Antibody mutations at the surface of a Sphingomonadales abasic site processing protein

The antibody covered a patch made of a short helix, the loop that follows it, and the nearby N-terminal segment of its target, an abasic site processing protein from Sphingomonadales. The patch mixed charged side chains with nonpolar ones. All structures and binding outcomes here were computed, and none was measured.

Target sequence, possibly one domain of the protein: MAEIEMIEAIWGSNPQFSDGISYEFIRAEGKRFPSNRCLVPASEFHIRNGEKKFRAFRQDGNFFYLAGFWEPPMGSWPVSYRILTVDANPEVIRYQARHGAIIERRGAQEWLDFTVPEEELLVTPPAGMFALEEILTQPVQTNLAF

Starting antibody Fv: VH: QVQLQESGAELVRPGASVKLSCKASGYIFTFGYMNWVKQRPGQGLEWIGNIDPEDGETNYNQKFKDKATLTVDKSSNTAYIQLSSPTSEDSAVYYCTRINLGKSYWGQGTTLTVSA VL: DIQLTQSPALMSASPGEKVTMTCSASSSVYHIYWYQQKPRSSPKPWIYLTSNLASGVPARFSGSGSGTSYSLTISSMEAEDAATYYCQQVRSMPRTFGGGTKLELK

Co-folded model of the target and the binder:
């Protein structure tokens, strides 16, 4: 990729190469990402604790980036990506152990430019970054994923 | 293709404020810092500062914080450096530069001469 | 501020000689950029992210290093390699350049 571009991609690895399983996440700790980095813009992410579902969003209302790793198309599987994960921050840890690695605007350029060590960008955010709001959902038929 | 096209050479009197420009093309202007670098004749390279074109946030080398003001115009994909109260010490070539996907890109440079 | 010290400030080499110049940082910088500048010309990107050659740079050039110690090497000097070489760090603000190594043809 000669310049930064926005592309459409499928979330999850090609299951042909992982025993029929599409993996949506990579744990960031102890790993190097020397190529194929991407950013996934988001205004919120969802967490699940038992039957309860919450939306997590920045307290200031701004969008953010999730750090990602992309793979080229192979066979019928299109360009795909996984979300890098870190240990959950204090707001989220009470409900789930991990969430996507958050990259702020400043770090977005450093992530894509390879100018800063991964472990300085792929970190657990400090307390106070997220607000959580329970999502009240209606029951759906069992053949629709929820 | 990526291009950083700087404005033409300038000759100014001491104290007459001057504004140099850098027009970017071939990439998403609002993604990535634009940097400015100064080089006096026969001297090395000095980083002046940079600006995030998305929100106008700036970082200045302390040496230049009272001399240079960095701005952008998102509608024309142009970055600017304004030099206040120029003196002969400000006579130099000024470059705009960026890093994109790890690679460094430079404009052709603008020569500023502050006449006595 | 991270200071970059280039050594030597001035050096000469005959055609075919191996040339090595260094860039030392006052604290760890992760990567170093190198630029070539000839008289009356703008600096040209030469090596990025420590070891990658910019487009058009001859294969006789290489970059290496980590932490605080980096080098640029020319395996076999050619006349066209006479220039001033600058290193730059982009790890911290302010960004900083080394003072340059002037390489002359002997």

Heavy- and light-chain residues carry the prefixes H: and L:, and target residues have none. Numbering runs sequentially along each chain and follows no antibody scheme.

In the starting model, H:F31 lay against I4, L39, A108 and L112, while H:L101 touched E3, I4 and L112. H:D52 formed a salt bridge with R105 on the helix, and H:R98 formed one with E3. The light chain covered the loop from F114 to P117 and reached E120 through L:R91. Each mutant was made from the best design so far and compared with it.

1. Changing T to W at position H:30 and L to D at position L:49 seemed to diminish predicted affinity sharply. H:T30, in CDR-H1, had made a backbone hydrogen bond to R105, and L:L49, in CDR-L2, had rested on F114. The mutant could not be placed reliably on the target, so its contacts were unknown. A bulky indole may have crowded the helix, or a carboxylate may have been a poor neighbour for the phenyl ring. The starting design was kept.

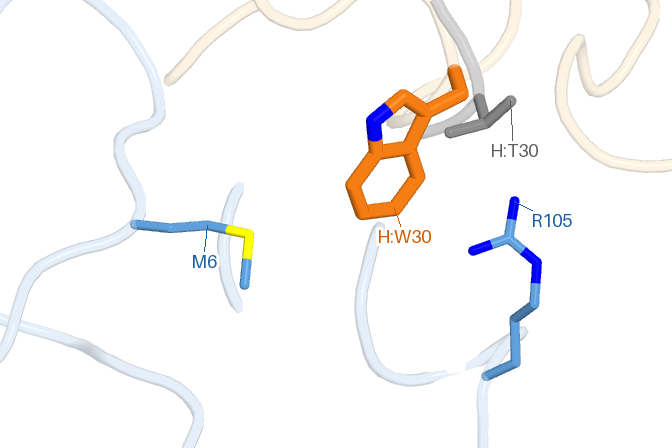
T to W at position H:30 is shown near M6 and R105, with the old side chain gray, the new one orange and target residues blue. These views use one predicted model apiece and draw its polar contacts as dashes; the text goes by what most predictions agree on, which may be fewer bonds.

2. With G to V at position H:32 and Y to I at position L:30, predicted binding came out far weaker than for the starting design. H:G32 had only grazed R105 and Q109, whereas L:Y30, in CDR-L1, had lain along T115, V116 and P117. No trustworthy complex emerged. Glycine fits tight spaces and backbone shapes that valine cannot, and isoleucine lacks a ring's flat face, so either mutation could have been responsible. Neither was retained.

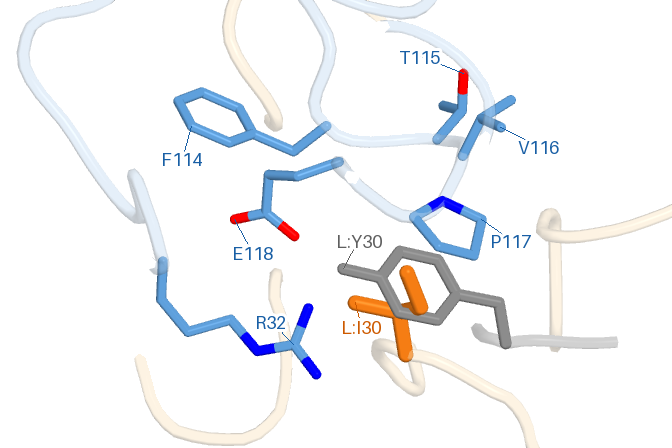
Y to I at position L:30 is shown with the target loop from F114 to E118.

3. Binding-wise, the mutant with T to K at position H:30, R to N at position H:98 and Y to F at position H:105 was predicted to be severely impaired. Its placement was uncertain. The lysine introduced a positive charge near the target's R105, and the asparagine could not preserve the salt bridge from H:R98 to E3. H:Y105 had only brushed A2 and E3. The charge changes were plausible causes, although neither was tested alone, and the mutant was dropped.

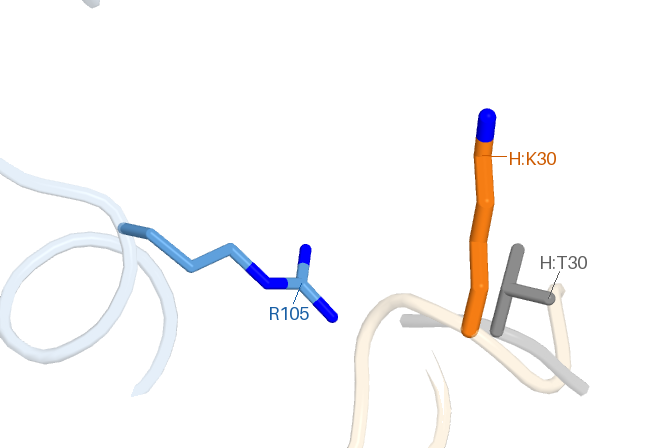
T to K at position H:30 is shown beside R105, with the mutant laid onto the earlier design's pose.

4. Changing I to H at position H:99 seemed to enhance predicted affinity. The isoleucine, in CDR-H3, had pressed against D113, whereas the histidine residue hydrogen-bonded to Q109 through its backbone. Elsewhere, H:E57 gained a salt bridge with R106, and H:Y33 stopped packing against Q109. A polar side chain may have suited this polar face of the helix, but a backbone bond does not require histidine, so the benefit may have come from a small shift in fit. This mutant became the best design so far.

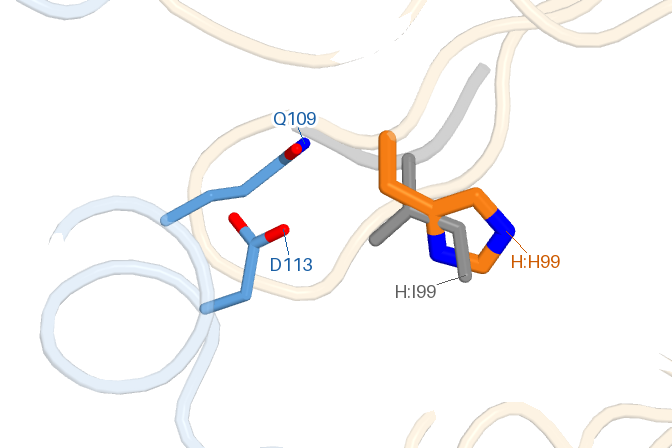
I to H at position H:99 is shown with Q109 and D113.

5. With F to W at position H:31 and L to I at position H:101, modelled binding came out much weaker than for the best design so far. H:F31 had occupied the nonpolar patch of I4, L39, A108 and L112. H:L101 had touched M1, E3 and I4, with its backbone bonded to D113. The mutant had no dependable binding geometry. Both mutations preserved hydrophobicity while altering size or branching, which suggested that shape mattered for at least one of them. Both were discarded.

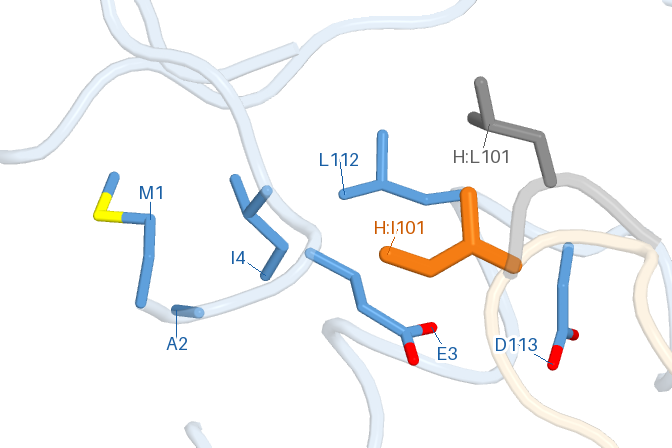
L to I at position H:101 is shown with M1 through I4, L112 and D113.

6. Binding-wise, the mutant with Y to D at position H:27 and D to Y at position H:52 was predicted to be improved. H:Y27 had scarcely reached E3, and the aspartate made no lasting contact. In CDR-H2, a salt bridge to R105 gave way to tyrosine packing against that residue, a reasonable exchange because arginine's flat, charged end can lie against an aromatic ring. H:N100 traded its hydrogen bonds to A2 and E3 for packing and a bond to the backbone of I4, and L:L49 reached T115. The salt bridge from H:R98 to E3 disappeared, so it was evidently dispensable in this setting. Both mutations were carried forward, with their separate contributions unknown.

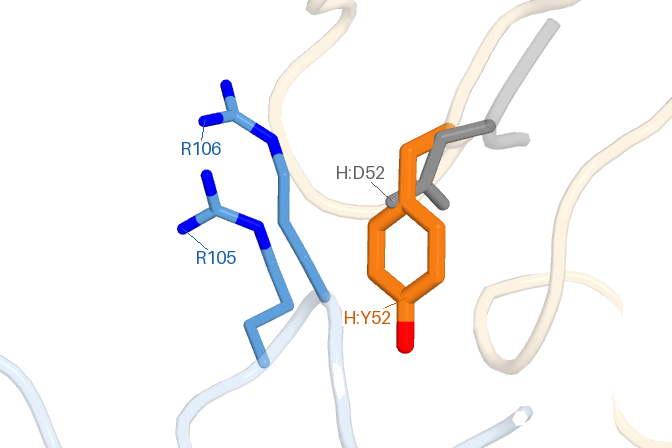
D to Y at position H:52 is shown with R105 and R106.

7. Changing Y to D at position H:52 and N to L at position H:100 seemed to diminish predicted affinity greatly. The restored aspartate formed salt bridges with R105 and R106 in place of the ring packing. H:N100 had packed against E3 and I4 and bonded to the I4 backbone, but leucine, which has no hydrogen-bonding side chain, only skimmed A2 and D113. The bond from H:H99 to Q109 was also lost. New contacts, including those from L:Y30 to F114 and E118, did not compensate. A weakened hold on the N-terminal segment was a likely contributor, and the mutant was set aside.

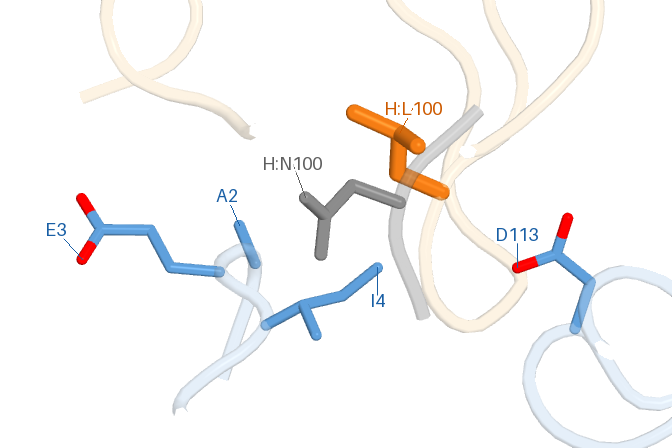
N to L at position H:100 is shown with A2, E3, I4 and D113.

8. With D to Y at position H:27, H to I at position H:99 and L to F at position H:101, predicted binding came out weaker than for the best design so far. Position H:27 still made no stable contact. The isoleucine touched D113 again and kept the backbone bond to Q109, confirming that this bond did not need histidine. The phenylalanine retained most of leucine's contacts and reached A2 and F146. However, H:N100 moved its hydrogen bond from I4 to A2, and H:D55 lost a salt bridge with R105. The larger ring may have displaced its neighbours, but the two reversions could also have explained the decline. None of these mutations was kept.

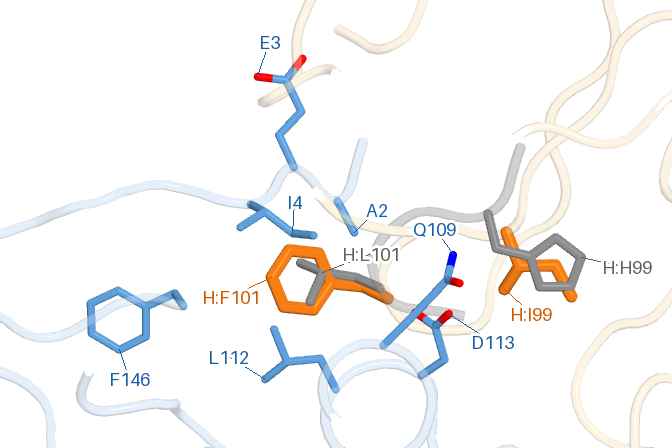
L to F at position H:101 and H to I at position H:99 are shown with A2, E3, I4, Q109, L112, D113 and F146.

9. Binding-wise, the mutant with E to Y at position H:57, Y to F at position L:30 and L to N at position L:49 was predicted to be improved. H:Y57 packed on R106, replacing salt bridges to R105 and R106, while H:Y33 and H:Y52 gained hydrogen bonds to the backbone of R106 and R105, respectively. L:F30 covered T115, V116 and P117 as tyrosine had, suggesting that the hydroxyl was unnecessary. L:N49 gave up packing on F114 and T115 for a hydrogen bond to the backbone of D113, a natural role for an amide near the end of a helix. The three mutations were adopted together, and none could be credited individually.

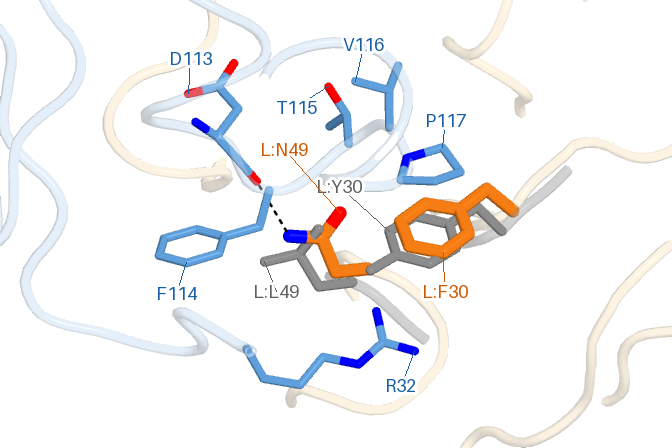
Y to F at position L:30 and L to N at position L:49 are shown with the target stretch from D113 to P117.

10. Changing R to F at position L:91 seemed to diminish predicted affinity drastically. The arginine, in CDR-L3, had lain against P117 and formed a salt bridge with E120. With phenylalanine, no convincing complex was obtained. Because this mutation stood alone, the loss could be assigned to this position. A ring might pack on proline, but it could not supply the positive charge that probably secured this edge of the interface. The arginine stayed.

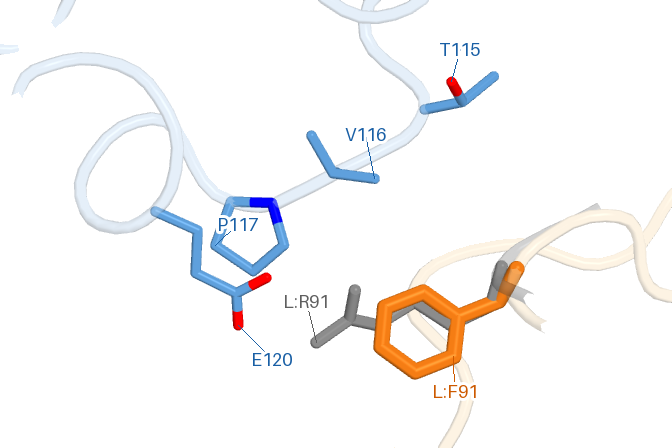
R to F at position L:91 is shown with T115, V116, P117 and E120, with the mutant laid onto the earlier design's pose.

11. With Y to E at position H:57 and F to V at position L:30, computed binding came out weaker than for the best design so far. The glutamate still packed on R106 and added a salt bridge, but H:Y33 lost its bond to the R106 backbone. Valine touched the same loop residues as phenylalanine, and L:H31 and L:R91 picked up contacts with F114 and V116, respectively. The contacts alone did not clearly explain the decline, though the smaller side chains may have covered less surface. Both rings were retained.

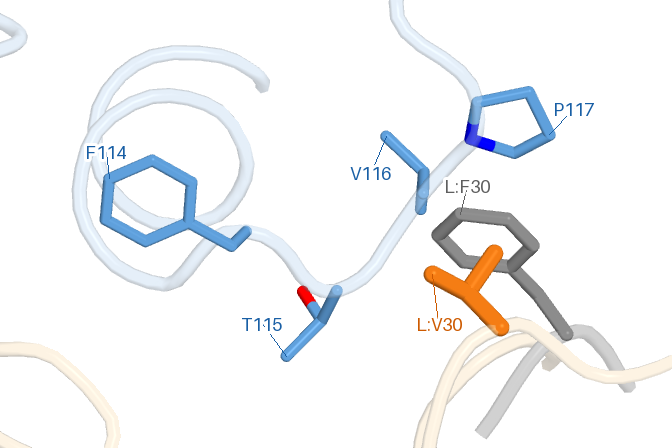
F to V at position L:30 is shown with F114, T115, V116 and P117.

12. Binding-wise, the mutant with E to S at position H:54, Y to F at position H:57 and F to A at position L:30 was predicted to be heavily impaired. H:E54 had packed against R105 and paired with its charge, whereas serine hardly reached it, and H:D55 also lost its salt bridge to R105. H:F57 continued to pack on R106. Alanine made only glancing contact with F114 and T115, leaving V116 and P117 without the ring's cover. Thinning the interface at both the helix and the loop probably accounted for the result, and the mutant was rejected.

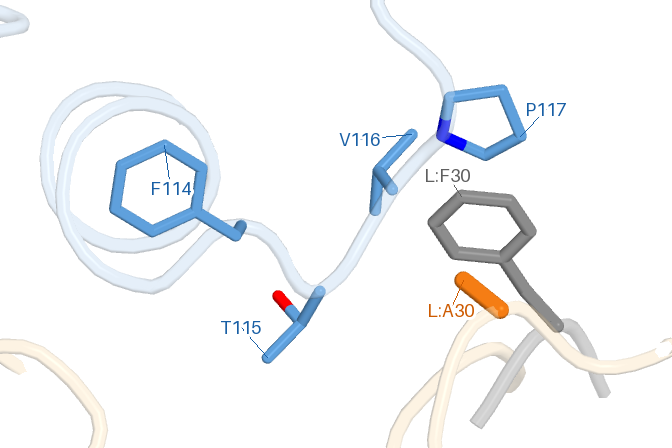
F to A at position L:30 is shown with F114, T115, V116 and P117.

13. Changing L to M at position H:101, Y to W at position H:105 and R to F at position L:91 seemed to diminish predicted affinity steeply. H:L101 had sat against E3, I4 and L112, H:Y105 had been at the fringe near E3, and L:R91 had engaged P117 and E120. The mutant's position on the target was unresolved. Since the light-chain mutation had caused a similar loss by itself, little could be learned about the methionine or tryptophan. The best design so far was unchanged.

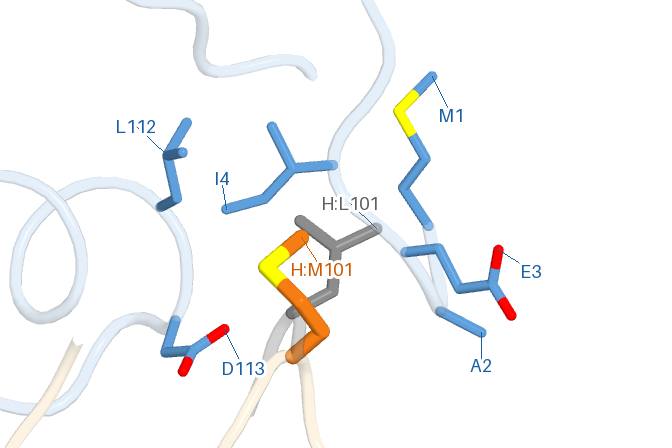
L to M at position H:101 is shown with M1 through I4, L112 and D113.

14. With G to E at position H:32 and L to F at position H:101, predicted binding came out far weaker than for the best design so far. The glycine had lightly touched Q109, and the leucine had packed on E3, I4 and L112 while bonding to D113 through its backbone. No reliable pose was found. H:F101 had allowed a defined complex in mutant 8, albeit in a different background, so suspicion fell more on inserting a long, charged side chain at H:32. Neither mutation was carried forward.

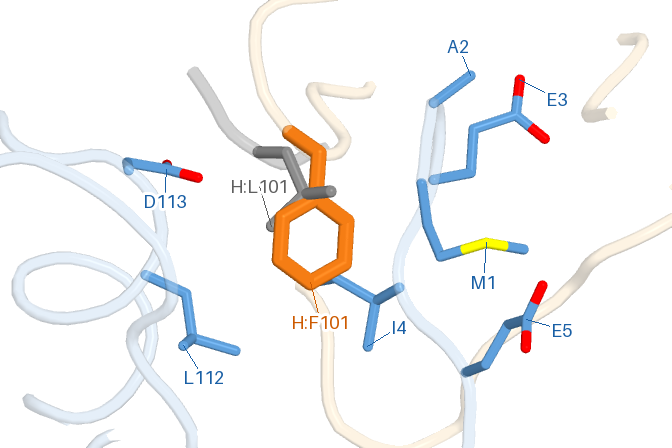
L to F at position H:101 is shown with M1 through E5, L112 and D113, with the mutant laid onto the earlier design's pose.

15. Binding-wise, the mutant with G to P at position H:32 and F to W at position L:30 was predicted to be badly impaired. It also failed to settle into a credible complex. Proline may have distorted CDR-H1 beside Q109, or tryptophan may have been too large for the place phenylalanine held on T115, V116 and P117. Every replacement of H:G32 had accompanied such a loss, although always alongside another mutation. This mutant was not kept.

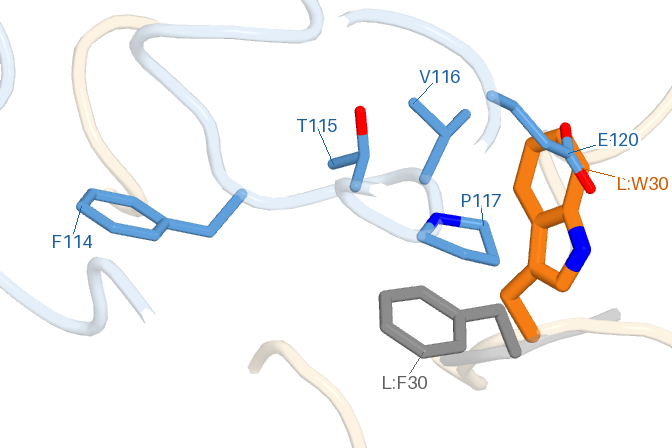
F to W at position L:30 is shown with F114 through P117 and E120, with the mutant laid onto the earlier design's pose.

The best design overall was mutant 9, which carried H:D27, H:Y52, H:Y57, H:H99, L:F30 and L:N49. It was predicted to bind far better than the starting design, and its interface was modelled with confidence.

Final antibody Fv: VH: QVQLQESGAELVRPGASVKLSCKASGDIFTFGYMNWVKQRPGQGLEWIGNIYPEDGYTNYNQKFKDKATLTVDKSSNTAYIQLSSPTSEDSAVYYCTRHNLGKSYWGQGTTLTVSA VL: DIQLTQSPALMSASPGEKVTMTCSASSSVFHIYWYQQKPRSSPKPWIYNTSNLASGVPARFSGSGSGTSYSLTISSMEAEDAATYYCQQVRSMPRTFGGGTKLELK

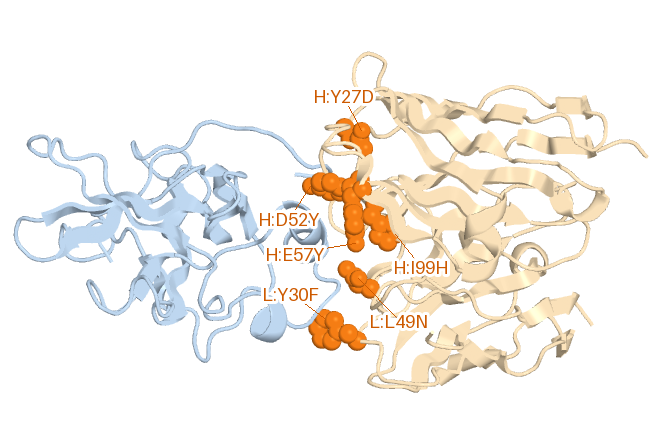
The whole final complex is shown with the target pale blue, the antibody pale orange and the side chains that differ from the start as orange spheres.

On the target's helix, the predictions favored a mixture of rings and acids around R105 and R106: tyrosines at H:52 and H:57 for packing, with H:E54 and H:D55 supplying charge. They favored histidine over isoleucine at H:99, beside Q109. The nonpolar surface around I4 and L112 was best served by the original H:F31 and H:L101, with the polar H:N100 bonding to the I4 backbone. D113 took hydrogen bonds from the CDR-H3 backbone and from L:N49. Along the loop, the predictions favored phenylalanine or tyrosine at L:30 over T115 to P117, and arginine at L:91 facing E120.

The clearest thing to avoid was replacing L:R91 with an uncharged ring. More tentatively, because the mutations came in combinations, the predictions favored keeping H:G32 and H:T30, preserving the shapes of H:F31 and H:L101, and avoiding a nonpolar H:100, a shortened H:54 or a small side chain at L:30. They did not favor simply adding salt bridges, since designs with tyrosines against the target's arginines outranked those with acids at the same positions.